# Side-chain changes in a nanobody against a phage tail assembly protein

The target, a phage tail assembly protein from Pseudomonadota: MNLNDNNDPGVIDVTPKPSSAPNNAAGEVTLDTPVQRGSQTITKVVVRKPRSGELRGTSLSALMQMDVIALTMVLPRVTVPTLTKPEIEALEPSDLAQLGAEMVNFLLPSADRIPASQST

The starting binder, a nanobody (VHH): QLQLVESGGGLVQPGGSLRLSCAASGFTISDYEMAWVRQPHGKGLEYIATISDDGNTVWYSDSVKGRFTISRDNAKNTLYLQMNSLKPEDTAMYYCARLGIDDSDELVLYKGQGTQVTVSS

Structure prediction before any mutation:
């Protein structure tokens, strides 16, 4: 049985595995430095599976390399809640890398994804 | 003409439950990220729950996670918020909101008139 009919497109995993806890929900990131919206603190953000049209204005190669300009362009389209471009640009680099890693993981074929979702 | 009409608010005791509804017209809710935001009297807006346009991704603020559930019915073009284990701190005006990003990656937000939720003994 092939499970790829509702899965992400296939790419080679070129990113380091995140060191965060393996029991995070798929795409969920706990920010080391929360996003401030007035008096509200947003500590957790979900990166959802991008649709191909949401990658417009950049390239798969740039995204797979975690190019900062590419991430800044795409992450507002695929974060829940939506993070604005200024909010993405103000992230600590470690938080940007975590969000980018989750997005890149969705660009991998299901067989190449981090094994924790598969083995556990 | 875009409209968001919230209903289901009221007075409830601590520990109680309410279900809010938001009837949308003038657009299809499954085309947009939808949210519930609340505003306690004299304070700013707080994003509390969000559902992605395809309905597969939800997010909750820490203040409501585990107690509130966002959902939608695409056939009725209606967004819901099930609120359980209500606390006095949940007292606020609750708004249904449509979120989006235009082609310039700018956030676009529309909210309705709101429905009051008051939690007190």
């Amino acid at each position: 049985m092939n499970l790829n009919d509702n899965n992400d497109p296939g790419v080679i995993d070129v990113t380091p595995k995140p060191s965060s806890a393996p029991n995070n929900a798929a795409g969920e990131v706990t920010l080391d430095t929360p996003v401030q919206r007035g008096s509200q603190t947003i500590t957790k953000v979900v990166v959802r599976k991008p649709r191909s049209g949401e990658l417009r204005g950049t390239s798969l190669s740039a995204l797979m390399q975690m190019d900062v300009i590419a991430l800044t362009m795409v992450l507002p389209r695929v974060t829940v809640p939506t993070l604005t471009k200024p909010e993405i640009e103000a992230l600590e680099p470690s938080d940007l890398a975590q969000l980018g890693a989750e997005m890149v993981n969705f660009l991998l074929p299901s067989a190449d994804r981090i094994p924790a979702s598969q083995s556990t | 003409q875009l409209q968001l009409v919230e209903s289901g608010g009221g007075l409830v005791q601590p520990g109680g439950s309410l279900r809010l509804s938001c009837a949308a017209s003038g657009f299809t809710i499954s085309d947009y990220e939808m949210a519930w935001v609340r505003q306690p009297h004299g304070k700013g807006l707080e994003y509390i729950a969000t559902i992605s346009d395809d309905g597969n991704t939800v997010w909750y603020s820490d203040s409501v996670k585990g107690r509130f559930t966002i959902s939608r019915d695409n056939a009725k073009n209606t967004l819901y918020l099930q609120m359980n284990s209500l606390k006095p701190e949940d007292t606020a005006m609750y708004y249904c909101a449509r979120l989006g990003i235009d082609d310039s990656d700018e956030l676009v937000l529309y909210k309705g008139q709101g429905t009051q939720v008051t939690v007190s003994s």

The site centres on target residues 76–86, where a loop carrying V80, P81 and T82 runs between helical segments. Strand residues including R37, Q40, K44 and V46 lie alongside, as do loop residues R48 and R51. Numbering is sequential along each chain and follows no antibody scheme.

All structures and effects described here are computed predictions, not measurements. Each design is made from the running best, initially the starting binder.

## N56D, S104G and L109D

None of these three binder residues has a steady contact with the target. When they change together, what follows for predicted binding is severe impairment. The variant cannot be placed reliably, and the contacts do not explain why.

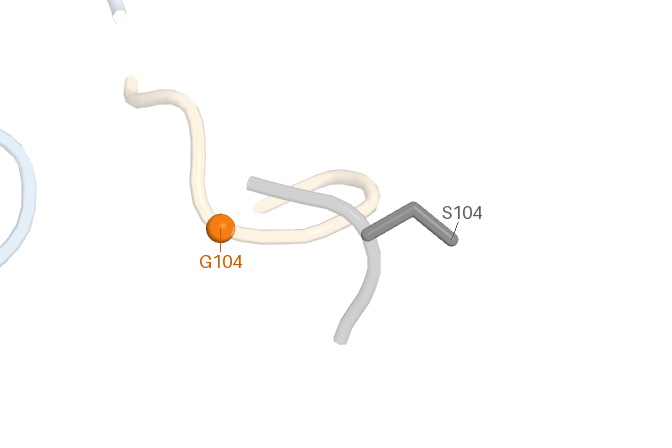
S104G on the earlier pose, with no target residue near enough to draw; close-ups show old side chains gray, new ones orange and target residues blue. Only one of the repeated predictions is pictured each time, with dashes for its possible hydrogen bonds; the description keeps to bonds found in a majority of the models.

## V58L

Binder V58 only grazes target V46. Following V58L, the target is predicted to be bound about as well as by the running best. Leucine grazes V46 too, which suggests a peripheral position, while binder L107 loses its contact with target T84. The change is not kept.

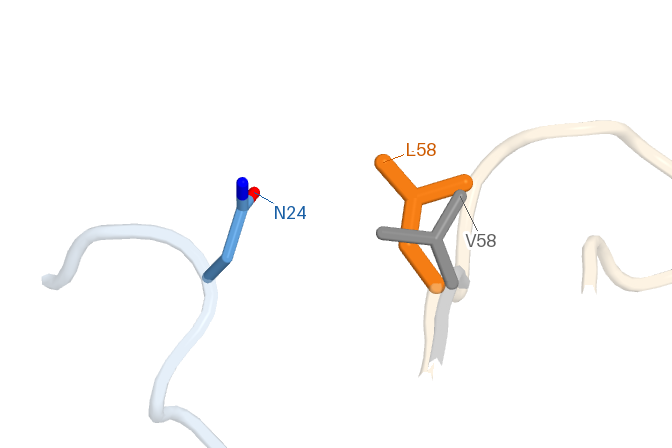
V58L, with target N24.

## I101E

Binder I101 rests against target P76 and T82. I101E is predicted to render the binder far less potent than the running best. No dependable pose emerges, possibly because a carboxylate is costly to bury where a nonpolar side chain meets a proline ring.

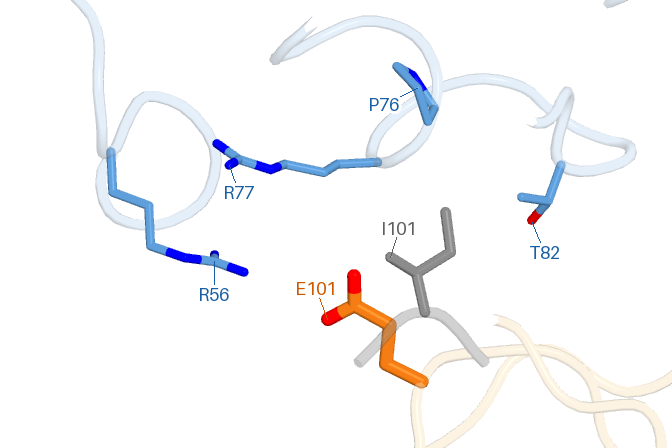
I101E on the earlier pose, with target R56, P76, R77 and T82.

## S52Y

Binder S52 lightly brushes target R48 and V80. Carrying S52Y, the binder is expected to attach far less firmly. Its placement becomes uncertain, and a likely reason is that the gap holding serine has no room for an aromatic ring.

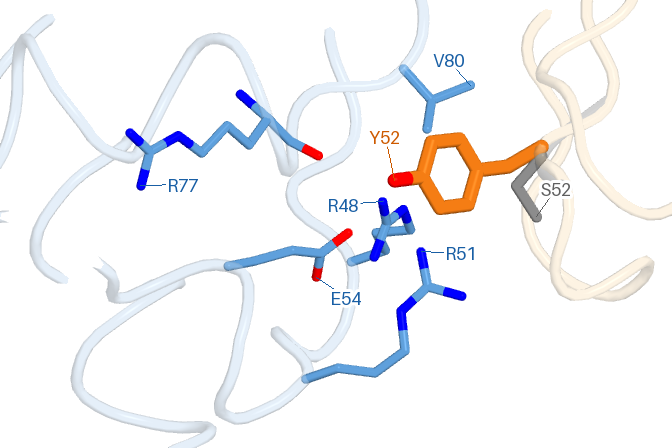
S52Y on the earlier pose, with target R48, R51, E54, R77 and V80.

## T50V, V58L and D105E

Binder T50 lies against target V80, V58 grazes target V46, and D105 forms a salt bridge with target R77. For this variant, the modelled interface binds better, and it becomes the running best.

V50 now covers both target V80 and P81, L58 remains marginal, and E105 leans on target K85 in place of the R77 bridge. Exchanging threonine's hydroxyl for a methyl plausibly suits the nonpolar V80–P81 patch, though this design does not isolate that change.

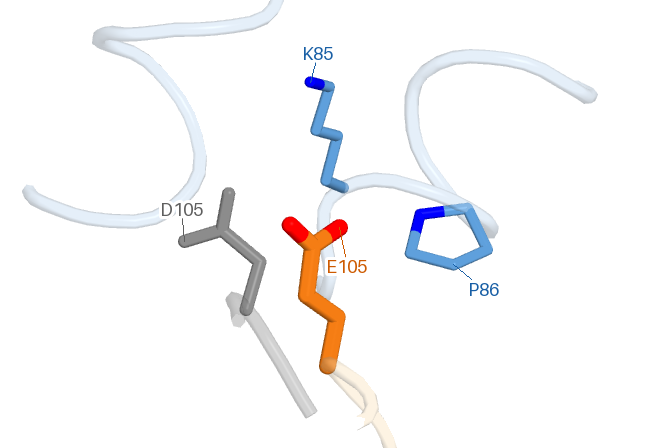
D105E, with the old binder laid onto the new pose beside target K85 and P86.

## G100T and S104D

The binder is changed at G100 and S104, neither of which touches the target consistently. What follows for computed binding is enhancement, and both changes are carried forward. T100 and D104 make no steady contacts either, so the cause is unclear; an effect on the binder loop's shape or charge is possible.

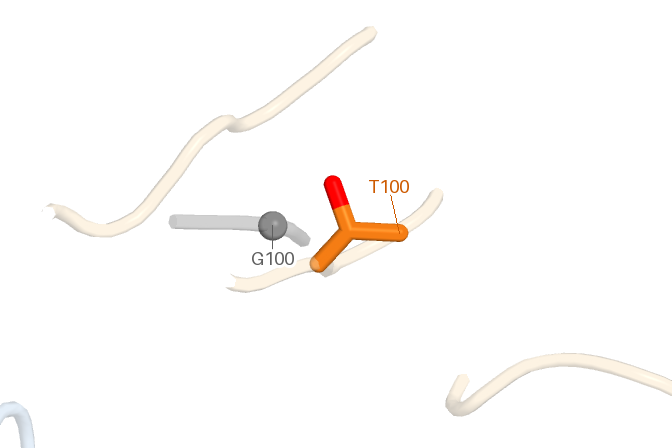
G100T, with no target residue close enough to draw.

## V50Y, E105W and L107Y

In the running best, binder V50 meets target V80 and P81, E105 meets target K85, and L107 meets target R37. Following the three changes, the target is predicted to be bound far worse. No reliable complex results. The larger aromatic side chains may crowd the interface, but none can be singled out.

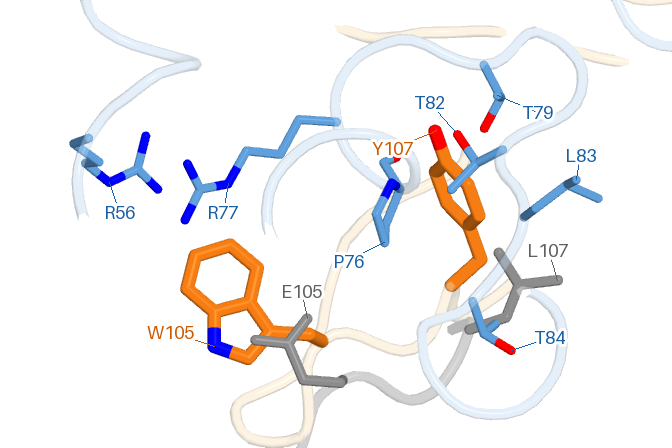
L107Y and E105W on the earlier pose, with target residues including P76, R77, T82 and T84.

## D53E

Binder D53 forms a salt bridge with target R51. D53E is expected to render the binder less potent than the running best. The bridge is lost, and E53 sits near target E54, another negative charge. The extra methylene appears to carry the carboxylate away from its partner and toward repulsion, so reach matters even when charge is conserved.

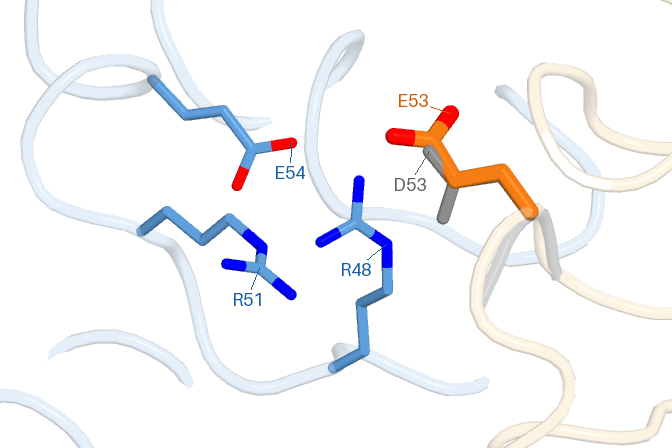
D53E, with target R48, R51 and E54.

## V50M, T57W and L107D

Binder V50 contacts target V80 and P81, T57 nestles among target V46, R48 and V80, and L107 touches target R37. Carrying these changes, the binder is predicted to attach far less firmly. It has no well-defined pose. Added bulk around target V80 and the loss of leucine's nonpolar surface are both possible causes.

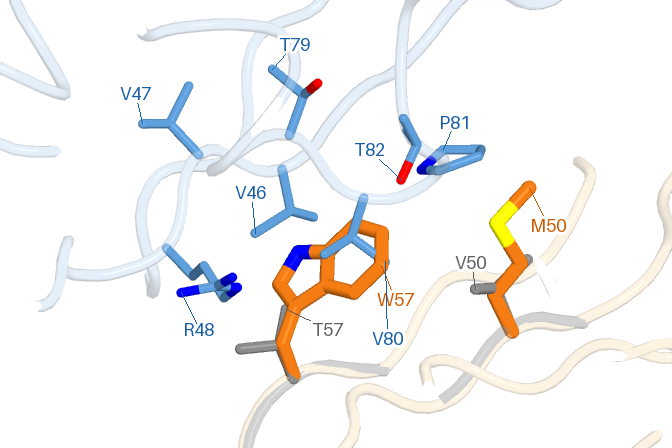
T57W and V50M on the earlier pose, with target residues including V46, R48, V80 and P81.

## E33H

Binder E33 lies against target T82 and hydrogen-bonds to both its backbone and its side chain. For the E33H variant, the modelled interface binds far worse. The pose is unreliable, probably because histidine cannot reproduce the reach and hydrogen-bond geometry of glutamate's carboxylate.

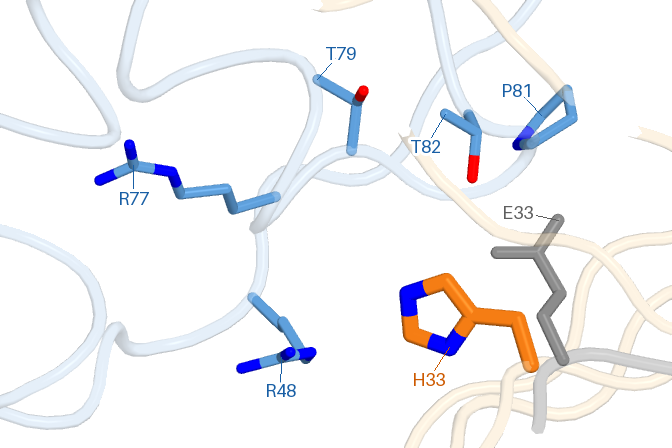
E33H, with target R48, R77, T79, P81 and T82.

## E105D and E106D

Binder E105 leans on target K85, while E106 skims target T84 and P86. Both are shortened to aspartate, with essentially no net effect on predicted binding. D105 still meets K85, and D106 skims only T84. Side-chain length seems to matter little here, and the running best stays as it is.

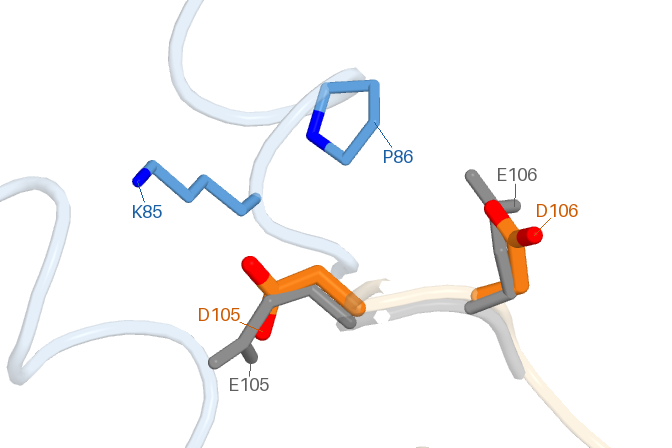
E105D and E106D, with target K85 and P86.

## E33L and W59Y

Binder E33 hydrogen-bonds to target T82, while W59 hydrogen-bonds to the backbone of target K44 and covers V80 and P81. Following both changes, the target is expected to be bound far worse than by the running best. No trustworthy pose is found. Leucine's side chain cannot hydrogen-bond, which may be enough to explain the loss, so the effect of tyrosine at 59 remains unknown.

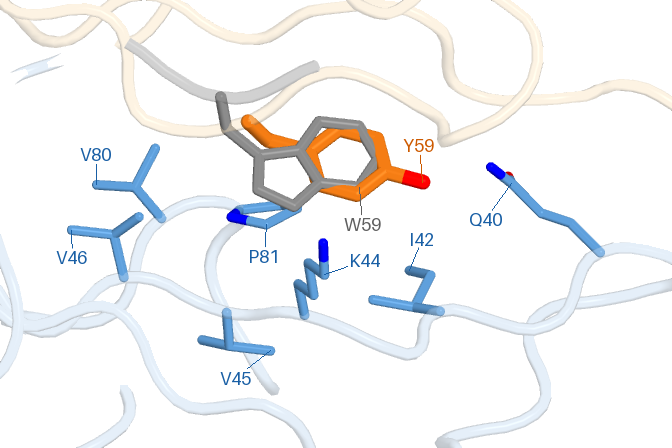
W59Y on the earlier pose, with target residues including I42, K44, V80 and P81.

## V50K, D53S and E105D

Binder V50 sits on target V80 and P81, D53 pairs with target R51, and E105 touches target K85. Together the changes are predicted to render the binder far less potent. Its position on the target is unresolved. Since E105D is tolerated alongside E106D, suspicion falls on the lysine charge at a nonpolar patch and the removal of R51's partner.

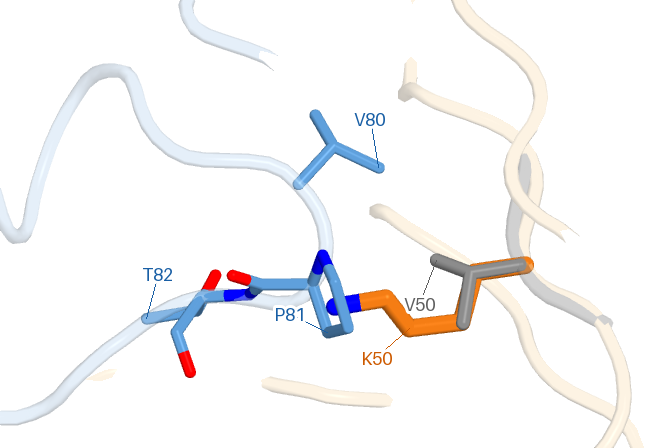
V50K on the earlier pose, with target V80, P81 and T82.

## E33R

Binder E33 is the hydrogen-bond partner of target T82. Carrying E33R, the binder is expected to attach far less firmly. No convincing pose remains. Arginine is longer, positive and a hydrogen-bond donor; taken with histidine and leucine, it suggests that this spot needs the acceptor oxygens glutamate supplies.

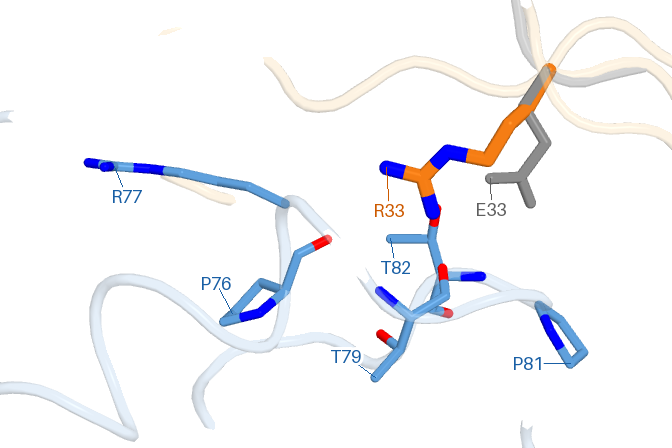
E33R on the earlier pose, with target P76, R77, T79, P81 and T82.

## V108T

Binder V108 makes no lasting contact with the target. For the V108T variant, the computed interface binds better, and it becomes the running best.

T108 has no steady contact either, but binder D104 now rests on target P76, forms a salt bridge with R77 and shares a backbone-to-backbone hydrogen bond with K85. The benefit therefore looks indirect: threonine may favor a loop conformation that presents D104 to the target.

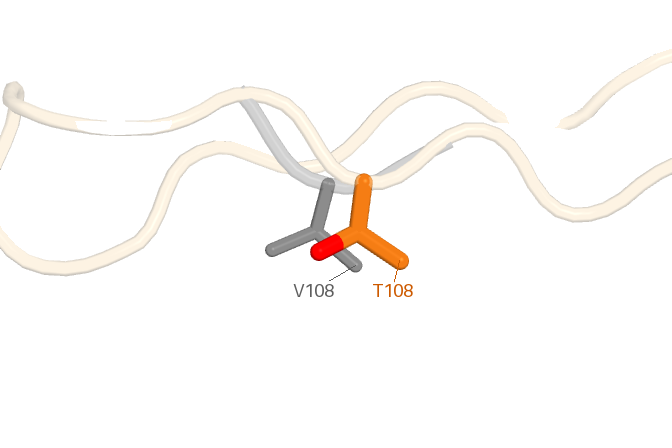
V108T, with no target residue close enough to draw.

## D53W, T57Q and L58Q

Binder D53 pairs with target R51, T57 contacts target V46, R48 and V80, and L58 grazes target V46. When all three change, what follows for predicted binding is severe impairment.

W53 lies against R51 without a salt bridge, Q57 retains only V46, and Q58 stays marginal. Binder W59 gains a contact with target I42, apparently too little to offset the lost charge pair and packing.

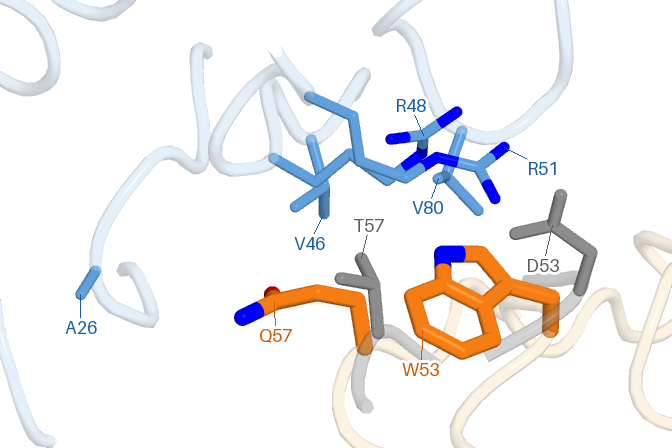
T57Q and D53W, with target A26, V46, R48, R51 and V80.

## T50V, V58L, G100T, S104D, D105E and V108T together

The best design overall carries these six changes. It is predicted to bind far better than the starting binder, and its interface is modelled with confidence.

Its sequence: QLQLVESGGGLVQPGGSLRLSCAASGFTISDYEMAWVRQPHGKGLEYIAVISDDGNTLWYSDSVKGRFTISRDNAKNTLYLQMNSLKPEDTAMYYCARLTIDDDEELTLYKGQGTQVTVSS

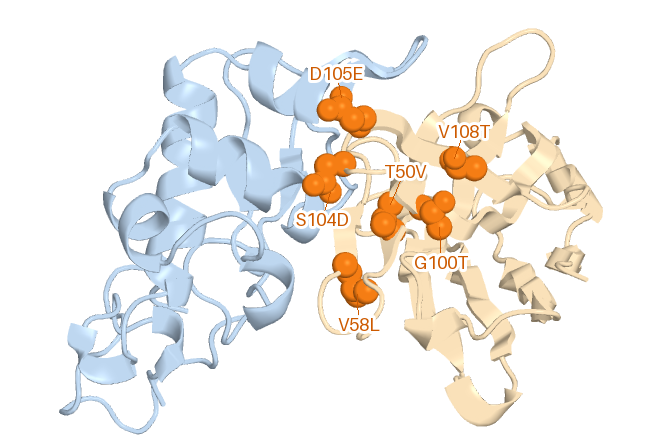
The whole final complex, with the target pale blue, the binder pale orange and side chains that differ from the start as orange spheres.

## What this target wants from a binder

The predictions favor a close-fitting cover for target V80 and P81, with compact, nonpolar valine at binder position 50, flanked by T57 and W59. Every design that replaces these residues fares far worse, although always with other changes present.

Around that patch, they favor precisely placed acids on the binder: glutamate at 33 for target T82, aspartate at 53 for target R51, and aspartate at 104 for target R77, a pairing that appears once T108 is present. Binder position 101 does far better with isoleucine than with glutamate. Binder E46, Y47, D62 and K65 also contact the target's strands, but alternatives there are untested.

The predictions tolerate conservative changes at binder positions 58, 105 and 106. They argue against replacing E33, lengthening or removing the acid at 53, putting a negative charge at 101 or a large ring at 52, and, less certainly, adding bulk or charge at 50.